The target is the transcriptional regulatory protein DevR (DosR) from Actinomycetes.

Target sequence: MVAAGDALLSPGVTRRLIAEFSEHAKQPPSATFSELTDREREVLTLVAEGLTNAEIGERLYMSPATARTHVSRILTKLNARDRTQLVVLAYESGLVRPGWQ

Starting nanobody, numbered sequentially along the chain: EVQLVESGGGLVQPGGSLRLSCAASGRTISDANMAWYRQAPGKGRELVAGIFSDGDTFYADSVKGRFTISRDNAKNTLYLQMNSLRPEDTAVYYCVAAYVPDDDDDDYGGGYEVYWGQGTLVTVSS

The predicted pose of the binder on its target:
Amino acid sequence: MVAAGDALLSPGVTRRLIAEFSEHAKQPPSATFSELTDREREVLTLVAEGLTNAEIGERLYMSPATARTHVSRILTKLNARDRTQLVVLAYESGLVRPGWQ
Amino acid sequence: EVQLVESGGGLVQPGGSLRLSCAASGRTISDANMAWYRQAPGKGRELVAGIFSDGDTFYADSVKGRFTISRDNAKNTLYLQMNSLRPEDTAVYYCVAAYVPDDDDDDYGGGYEVYWGQGTLVTVSS
């Protein structure tokens, strides 16, 4: 039975997704990041730096809607459920380093 | 609510072909990014192929030229045509649908909804 306040996710599906991510969190996503285009890699880097779609658009000379499309494709290619998971993947893979400046 | 049911797996000899189907219910797949993932015994899940909501496609290097992803929006069904199968293609194949929220998510959306099927086994063996 699905019992999720007003959410579409079930606890079992959520727990399974967390377990799958945790299993891979300490290993570089080898083939996964190689499957991103150069442009998608640029977008992922800026997502991990905390930029919004509008800010990415300004930085990379594209519309915010175009930036959102790239983020959506990255989510699909990396099996990520949200933007926060992309940030975690980018840091744990070494694509970006923590910025404590 | 959204359910994905894969079919078409089975045992096939190397060099053979199979066509996987993923029937979706509860929501139209025309709005989703769809993908096939696979998991071989003792390994993690890996992306095989994807088809985005705008129709653009992507393939992992290991399957490029041999596999073709497609969808039929009228039947709400995703397909994976697998040709020239190899023993290393042996895995459980999963259908995945990812729905992106309408036009309001500039930062974090808690609204990406990802659904997985239960999988269909493909065994490529002499």

None of these binders was made or tested; all structures and binding effects are computed predictions.

The first step is Y108L, in the binder's CDR3 loop. The way I see it, the mutation is a predicted non-event for binding. Leucine replaces an aromatic ring with a smaller hydrophobic group, but neither version settles into a reliable position on the target, so there are no contacts to compare. The starting design remains the current lead.

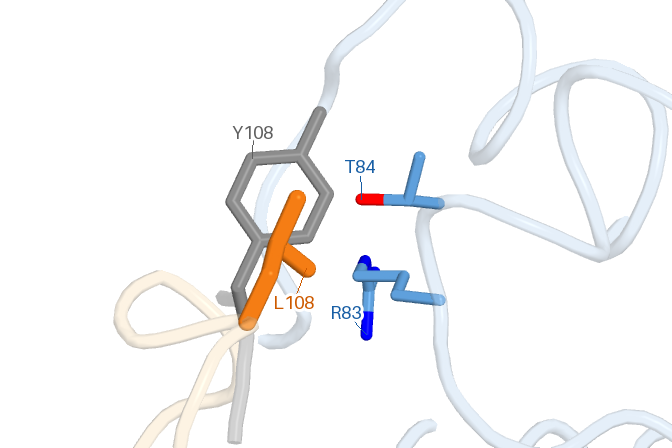
Y108L near target R83 and T84, with the old side chain in gray, the new one in orange and target residues in blue. Throughout, dashed lines are the polar contacts of just the one model drawn; only those that persist from model to model count as bonds in the text.

Consider F52W in CDR2 together with Y108W in CDR3. Relative to the current lead, predicted affinity is neither raised nor lowered. Tryptophan offers more flat surface for packing at both positions, yet the binder's placement stays uncertain. Neither mutation is kept.

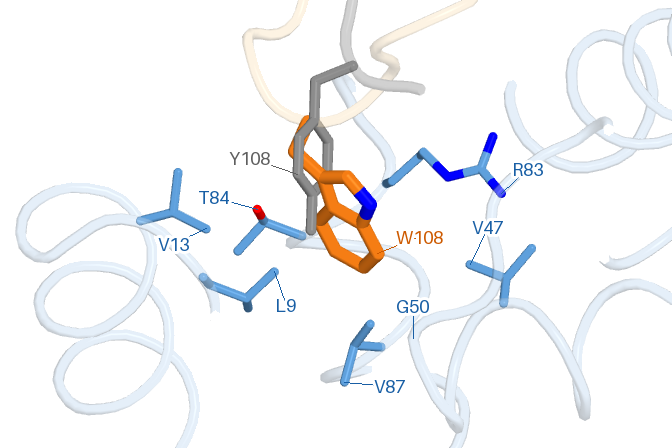
Y108W near target L9, V47, R83 and V87, with the old binder laid onto the new pose.

The CDR3 variant carrying G111S and Y112R, modelled in complex with the target, is seemingly a stronger binder. A credible pose now appears. Binder R112 hydrogen-bonds to target N79 and the backbone of L75 and A80, while lying against L75 and N79. Binder S111 only grazes target L75, R81 and D82. Arginine's reach and multiple donors suit exposed backbone carbonyls, and replacing glycine may steady the loop, so either mutation could contribute. Both enter the current lead.

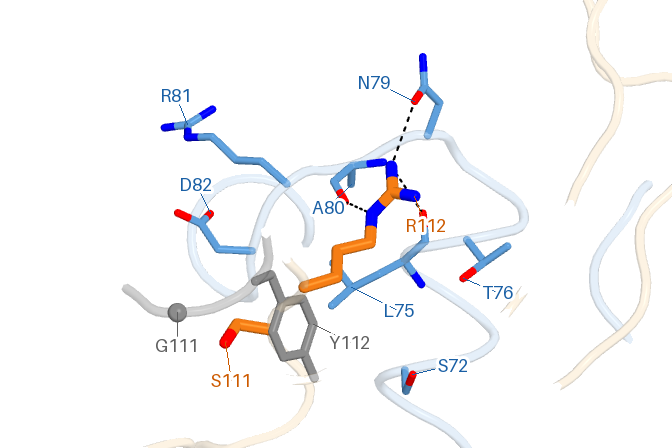
G111S and Y112R beside target L75, N79, A80, R81 and D82.

Next is Y108F, in CDR3, and predicted affinity stays about the same. Like the tyrosine, binder F108 rests against target T52 and R83 and hydrogen-bonds to R83 through its backbone. Binder R112 also picks up packing with target T76. The tyrosine hydroxyl appears dispensable, but removing it brings no clear benefit, and the current lead keeps Y108.

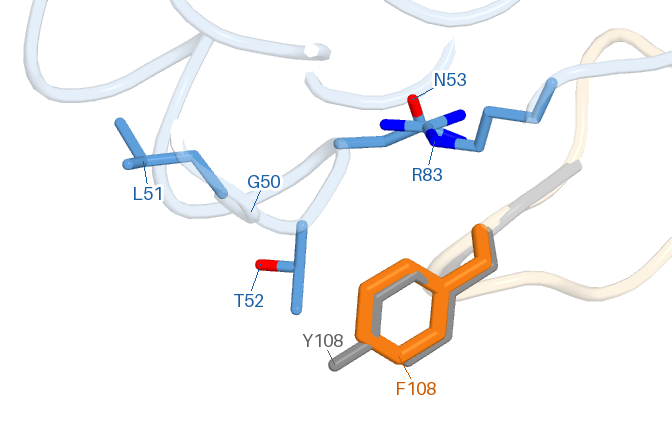
Y108F beside target T52, N53 and R83.

The next step pairs N33H in CDR1 with R112F in CDR3. As I read the prediction, this is a large loss for binding. In the current lead, binder N33 hydrogen-bonds to target S72 and T76, and binder R112 to target L75, A80 and N79. The variant cannot be placed reliably. Phenylalanine has no side-chain donors and histidine differs in shape from asparagine, so either may upset this polar network. Both are discarded.

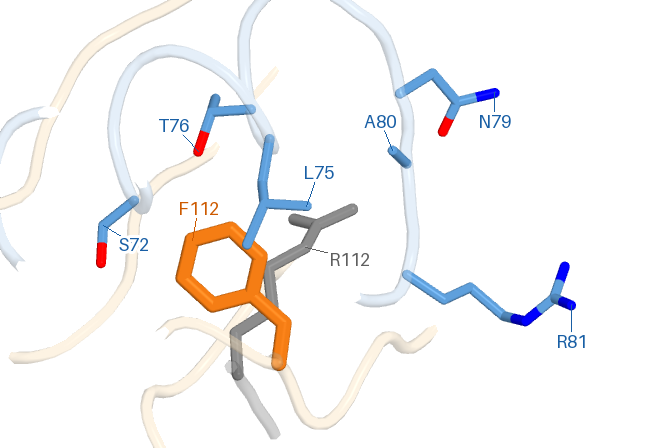
R112F among target S72, L75, T76, N79 and A80.

Consider A98F with Y108F, both in CDR3. Predicted affinity is raised relative to the current lead. Binder A98 scarcely reaches target T76, whereas F98 lies against T76 and N79, plausibly filling spare room. Binder F108 retains only a glancing contact with target R83, and neighboring loop residues lose backbone hydrogen bonds to target N53 and R83. Meanwhile, binder S111 gains a hydrogen bond to target D82, and binder R112 gains one to target T76, plus packing with R81. The earlier neutral result for Y108F alone points to A98F as the useful change. Both are carried forward.

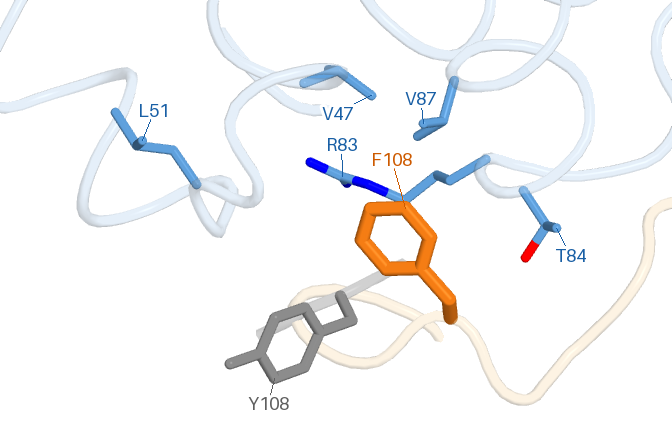
Y108F near target V47, L51, R83 and T84, with the old binder superimposed on the new pose.

Modelled with the target, the CDR1 variant N33S is seemingly a weaker binder. Asparagine hydrogen-bonds to target S72 and T76, while serine merely brushes T76, probably because it is too short to bridge the two hydroxyls. CDR3 also adjusts, regaining backbone bonds to target N53 but losing the bond from binder S111 to target D82. The current lead keeps N33.

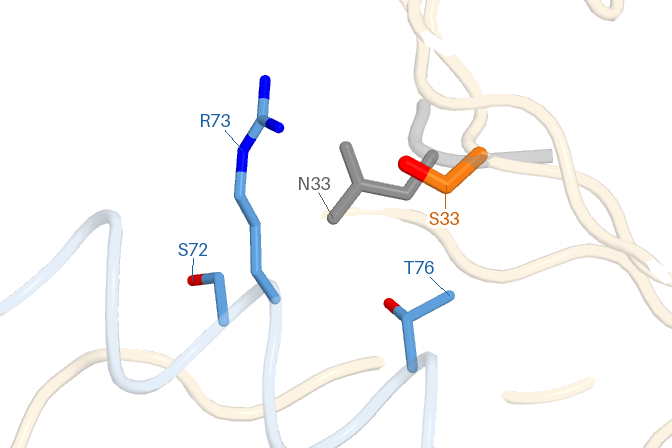
N33S facing target S72, R73 and T76.

For F98P in CDR3, predicted affinity goes down. Proline still meets target T76 but gives up the phenylalanine's contact with N79. Binder R112 also loses its hydrogen bonds to target S72 and T76 and its packing with L75. The smaller surface and proline's constrained backbone are both plausible causes. F98 stays.

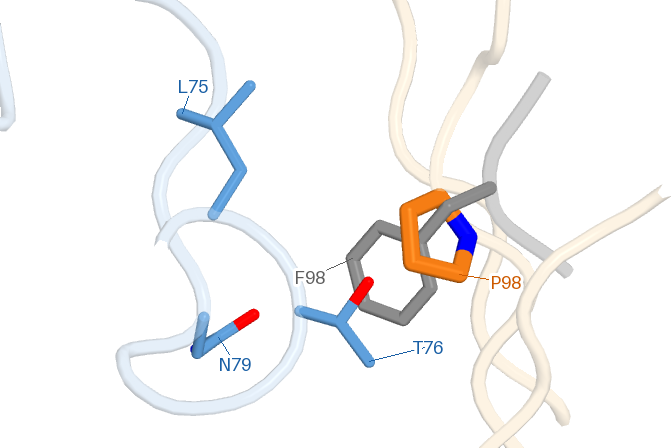
F98P beside target L75, T76 and N79.

Now comes V114I, in CDR3. The way I see it, this is a large predicted gain for binding. Valine hardly reaches target R81, but isoleucine, one carbon larger, packs against it. Arginine has a hydrocarbon stem beneath its charged tip, which may explain the fit. The wider interface shifts too: binder D104 gains a salt bridge with target R68, binder D106 a backbone bond to target N53, and binder F58 packing with target E35. Binder F52 loses contact with target K77, and binder R112 its bonds to target S72 and T76. The benefit may therefore extend beyond the added carbon. I114 joins the current lead.

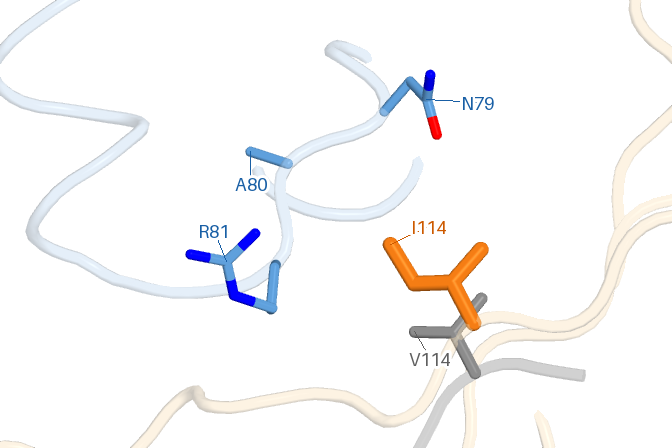
V114I beside target N79, A80 and R81.

Consider D56Q and F58L, both in CDR2. Against the current lead, predicted affinity is sharply lowered. Binder D56 forms a salt bridge with target R73, and binder F58 lies against target E35 and K77. With the charge and the ring both removed, no dependable pose remains. Either loss could be responsible, and neither mutation is kept.

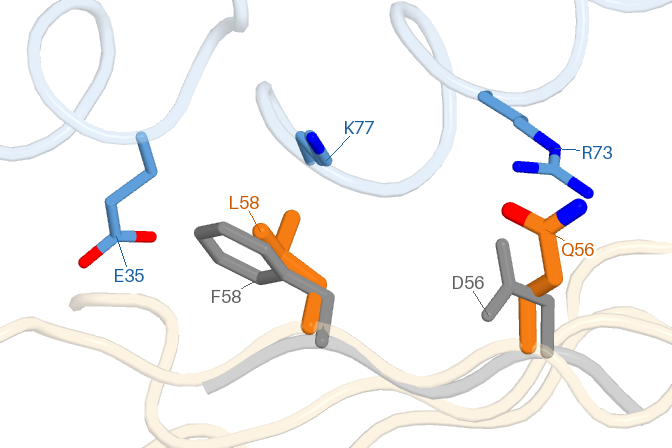
D56Q and F58L near target E35, R73 and K77, with the variant laid onto the earlier design's pose.

The CDR2 variant F52D, modelled in the complex, appears to be a far weaker binder. Binder F52 packs against target R73 and T76, and with aspartate there the binder's position becomes uncertain. An acid might look attractive beside arginine, but binder D56 already pairs with target R73. Aspartate probably sacrifices useful packing while crowding negative charge into the loop. F52 is retained.

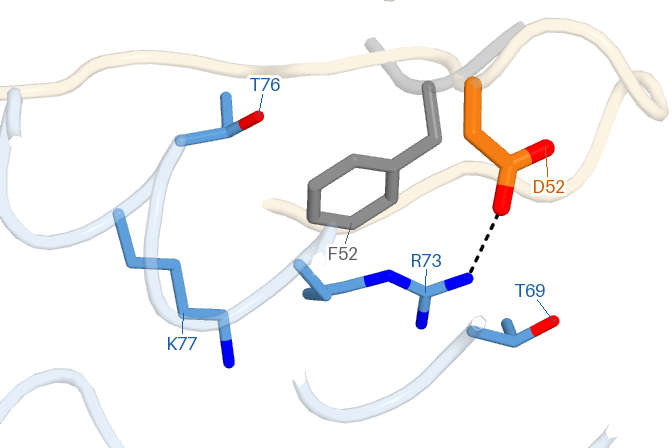
F52D facing target T69, R73, T76 and K77.

With A35Q in CDR1 and F52D in CDR2 together, predicted affinity goes down steeply. Binder A35 only skims target T76, which binder F52 also contacts, and the variant again has no trustworthy placement. Since F52D is damaging alone, this step says little about glutamine except that it fails to rescue the design. The current lead is unchanged.

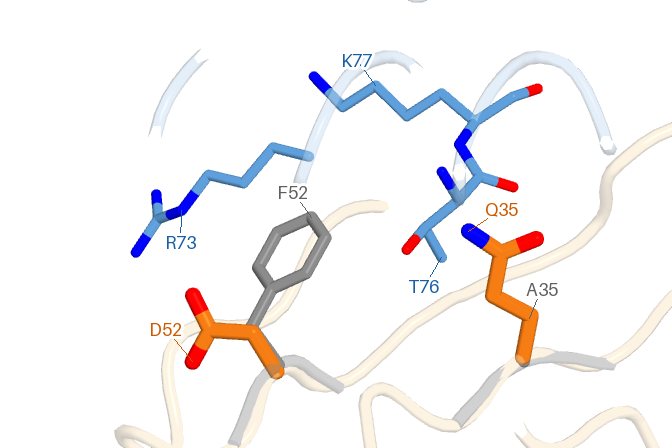
A35Q and F52D near target R73, T76 and K77, with the variant superimposed on the earlier design's pose.

The next mutation is D106E, in CDR3. I read it as a predicted gain for binding. Both residues hydrogen-bond through their backbone to target N53, but glutamate gives up the aspartate's salt bridge with target R68. Elsewhere, binder F52 regains packing with target K77, and binder S111 settles against target R81. The local contacts do not explain the gain, though a small repositioning of the binder might. E106 enters the current lead.

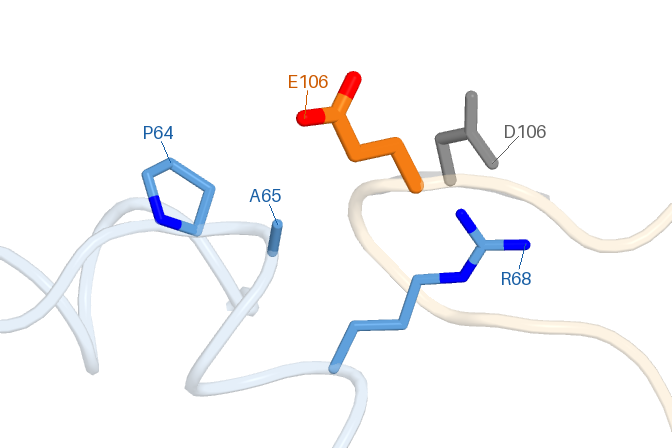
D106E near target P64, A65 and R68.

Consider F108E with I114Y, both in CDR3. Computed affinity is greatly lowered relative to the current lead. In that design, binder F108 packs against target T52 and R83, whereas E108 finds no lasting contact. The backbone bonds from binder E106 and D107 to target N53 disappear as well. Binder Y114 still rests on target R81. A loosened loop or an awkwardly bulky tyrosine could account for the result, and the pair is dropped.

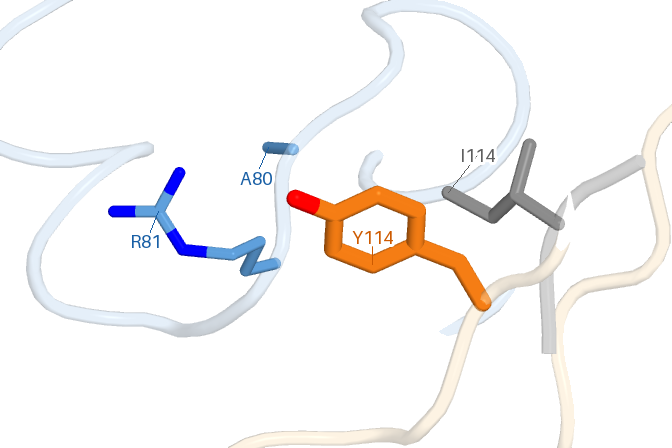
I114Y beside target A80 and R81.

N33H in CDR1 and R112F in CDR3 now return on the current lead, and the modelled variant is seemingly a much weaker binder. This time the contacts can be read. Binder H33 keeps the hydrogen bond to target S72 but loses the one to T76. Binder F112 preserves arginine's packing with target L75 and backbone bond with R81, and adds packing with S72 and T76. However, binder S111 loses its hold on target R81 and D82. Extra packing apparently fails to repay the disturbed hydrogen bonds, although the two mutations cannot be judged separately. Neither is adopted.

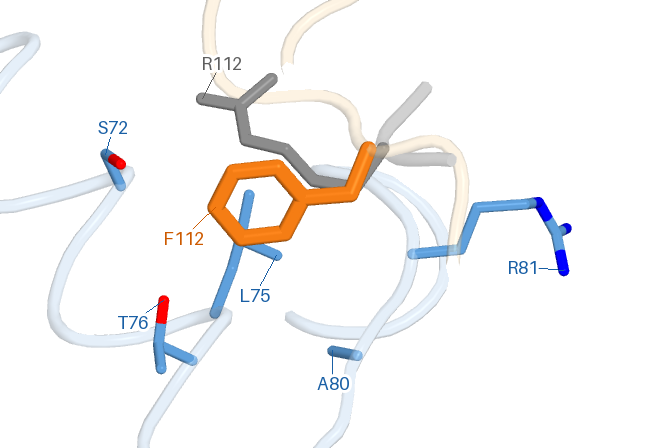
R112F among target S72, L75, T76, A80 and R81.

For the CDR3 pair F108Y and S111P, predicted affinity stays about the same. Tyrosine reproduces the phenylalanine's contacts with target T52 and R83. Proline keeps the serine's packing with target R81 but lacks its hydrogen bond to D82. That bond thus seems expendable here, perhaps because a stiffer loop compensates. The current lead stands.

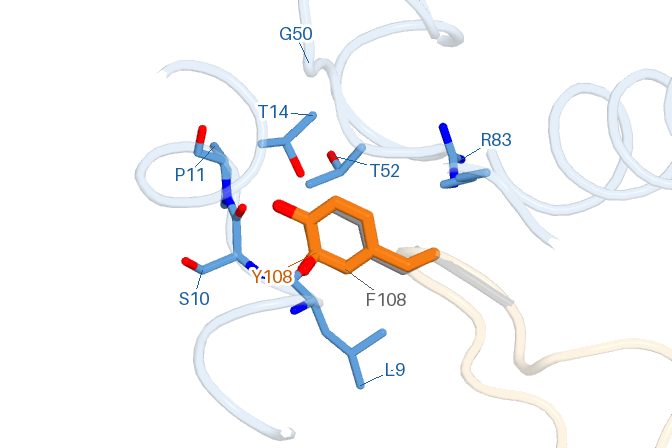
F108Y near target L9, P11, T52 and R83, with the old binder laid onto the new pose.

Then comes F108D, in CDR3. To my eye, the prediction makes it a non-event for binding. Aspartate abandons the ring's contacts with target T52 and R83 and only grazes N53. Binder E106 and D107 lose backbone bonds to target N53, while binder R112 gains packing and a hydrogen bond with target S72, which may compensate. Tolerance of an acid here casts suspicion on I114Y in the earlier pair, though glutamate and aspartate need not behave alike. F108 stays.

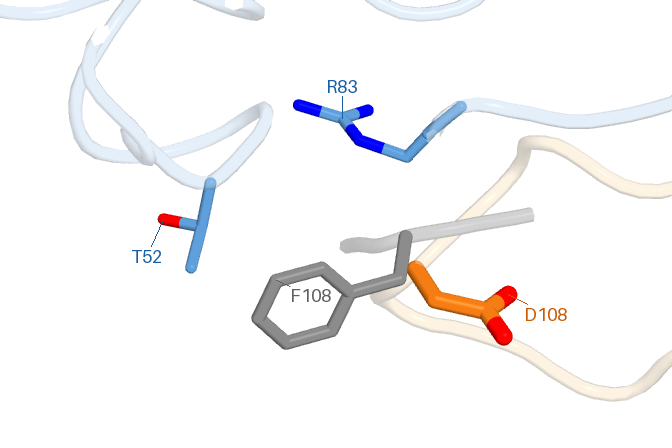
F108D beside target T52 and R83.

Consider F52W and D54R, both in CDR2. Predicted affinity falls far below that of the current lead. There, binder F52 lies against target R73, T76 and K77, and binder D54 forms a salt bridge with target R73. The variant docks differently, with binder W52 against target T84 and V88 and binder R54 lacking a stable partner. Repulsion from target R73 is a plausible cause, but the larger ring may also interfere. Both mutations are discarded.

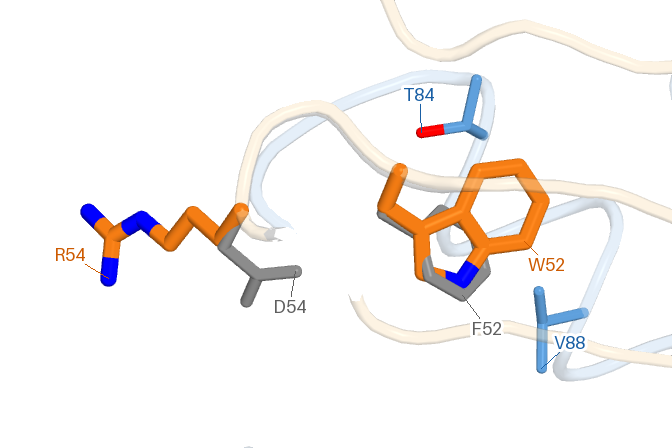
F52W and D54R with target T84 and V88, the old binder superimposed on the new pose.

The best design overall carries A98F, D106E, Y108F, G111S, Y112R and V114I. It has a confidently modelled interface and is predicted to bind far better than the starting nanobody.

Final sequence: EVQLVESGGGLVQPGGSLRLSCAASGRTISDANMAWYRQAPGKGRELVAGIFSDGDTFYADSVKGRFTISRDNAKNTLYLQMNSLRPEDTAVYYCVAFYVPDDDDEDFGGSREIYWGQGTLVTVSS

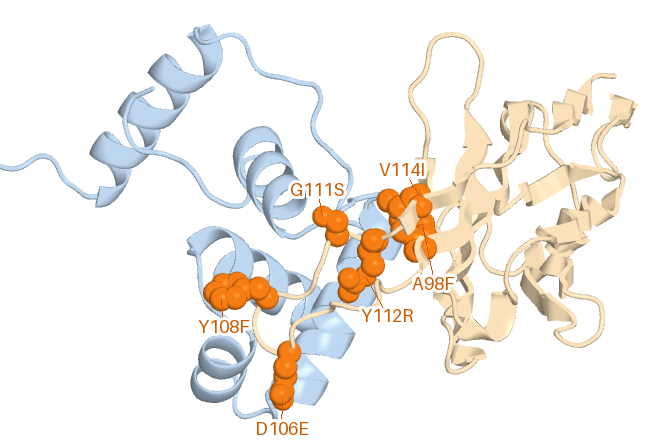
The whole final complex, with the target in pale blue, the binder in pale orange and side chains that differ from the start as orange spheres.

The predictions favor a binder that covers the target's helical stretch from S72 to K77 and the loop after it. Binder position 33 suits asparagine, which reaches both target S72 and T76. Phenylalanines at binder 52 and 98 pack around target T76, and isoleucine at binder 114 fits against target R81. Binder aspartates 54 and 56 meet target R73, binder D104 meets target R68, and binder F58 covers target E35 and K77, though none of these is varied alone. Arginine at binder 112, introduced with S111, accompanies the first credible pose and ends up against target L75.

The unchanged framework also takes part: binder Y37 hydrogen-bonds to the target backbone at T76, K77 and N79, binder L47 lies against target E35 and K77, and binder W116 against target N79. Binder residues 106 to 108 reach target N53 and R83 largely through backbone bonds. Glutamate is favored over aspartate at 106, while 108 tolerates tyrosine, phenylalanine or aspartate.

On the binder, the predictions argue against serine at 33, proline at 98 and aspartate at 52. They also disfavor the pairs N33H with R112F, D56Q with F58L, F108E with I114Y, and F52W with D54R. Above all, they favor preserving CDR2's mix of rings and acids while fitting hydrophobic side chains closely against target T76, N79 and R81.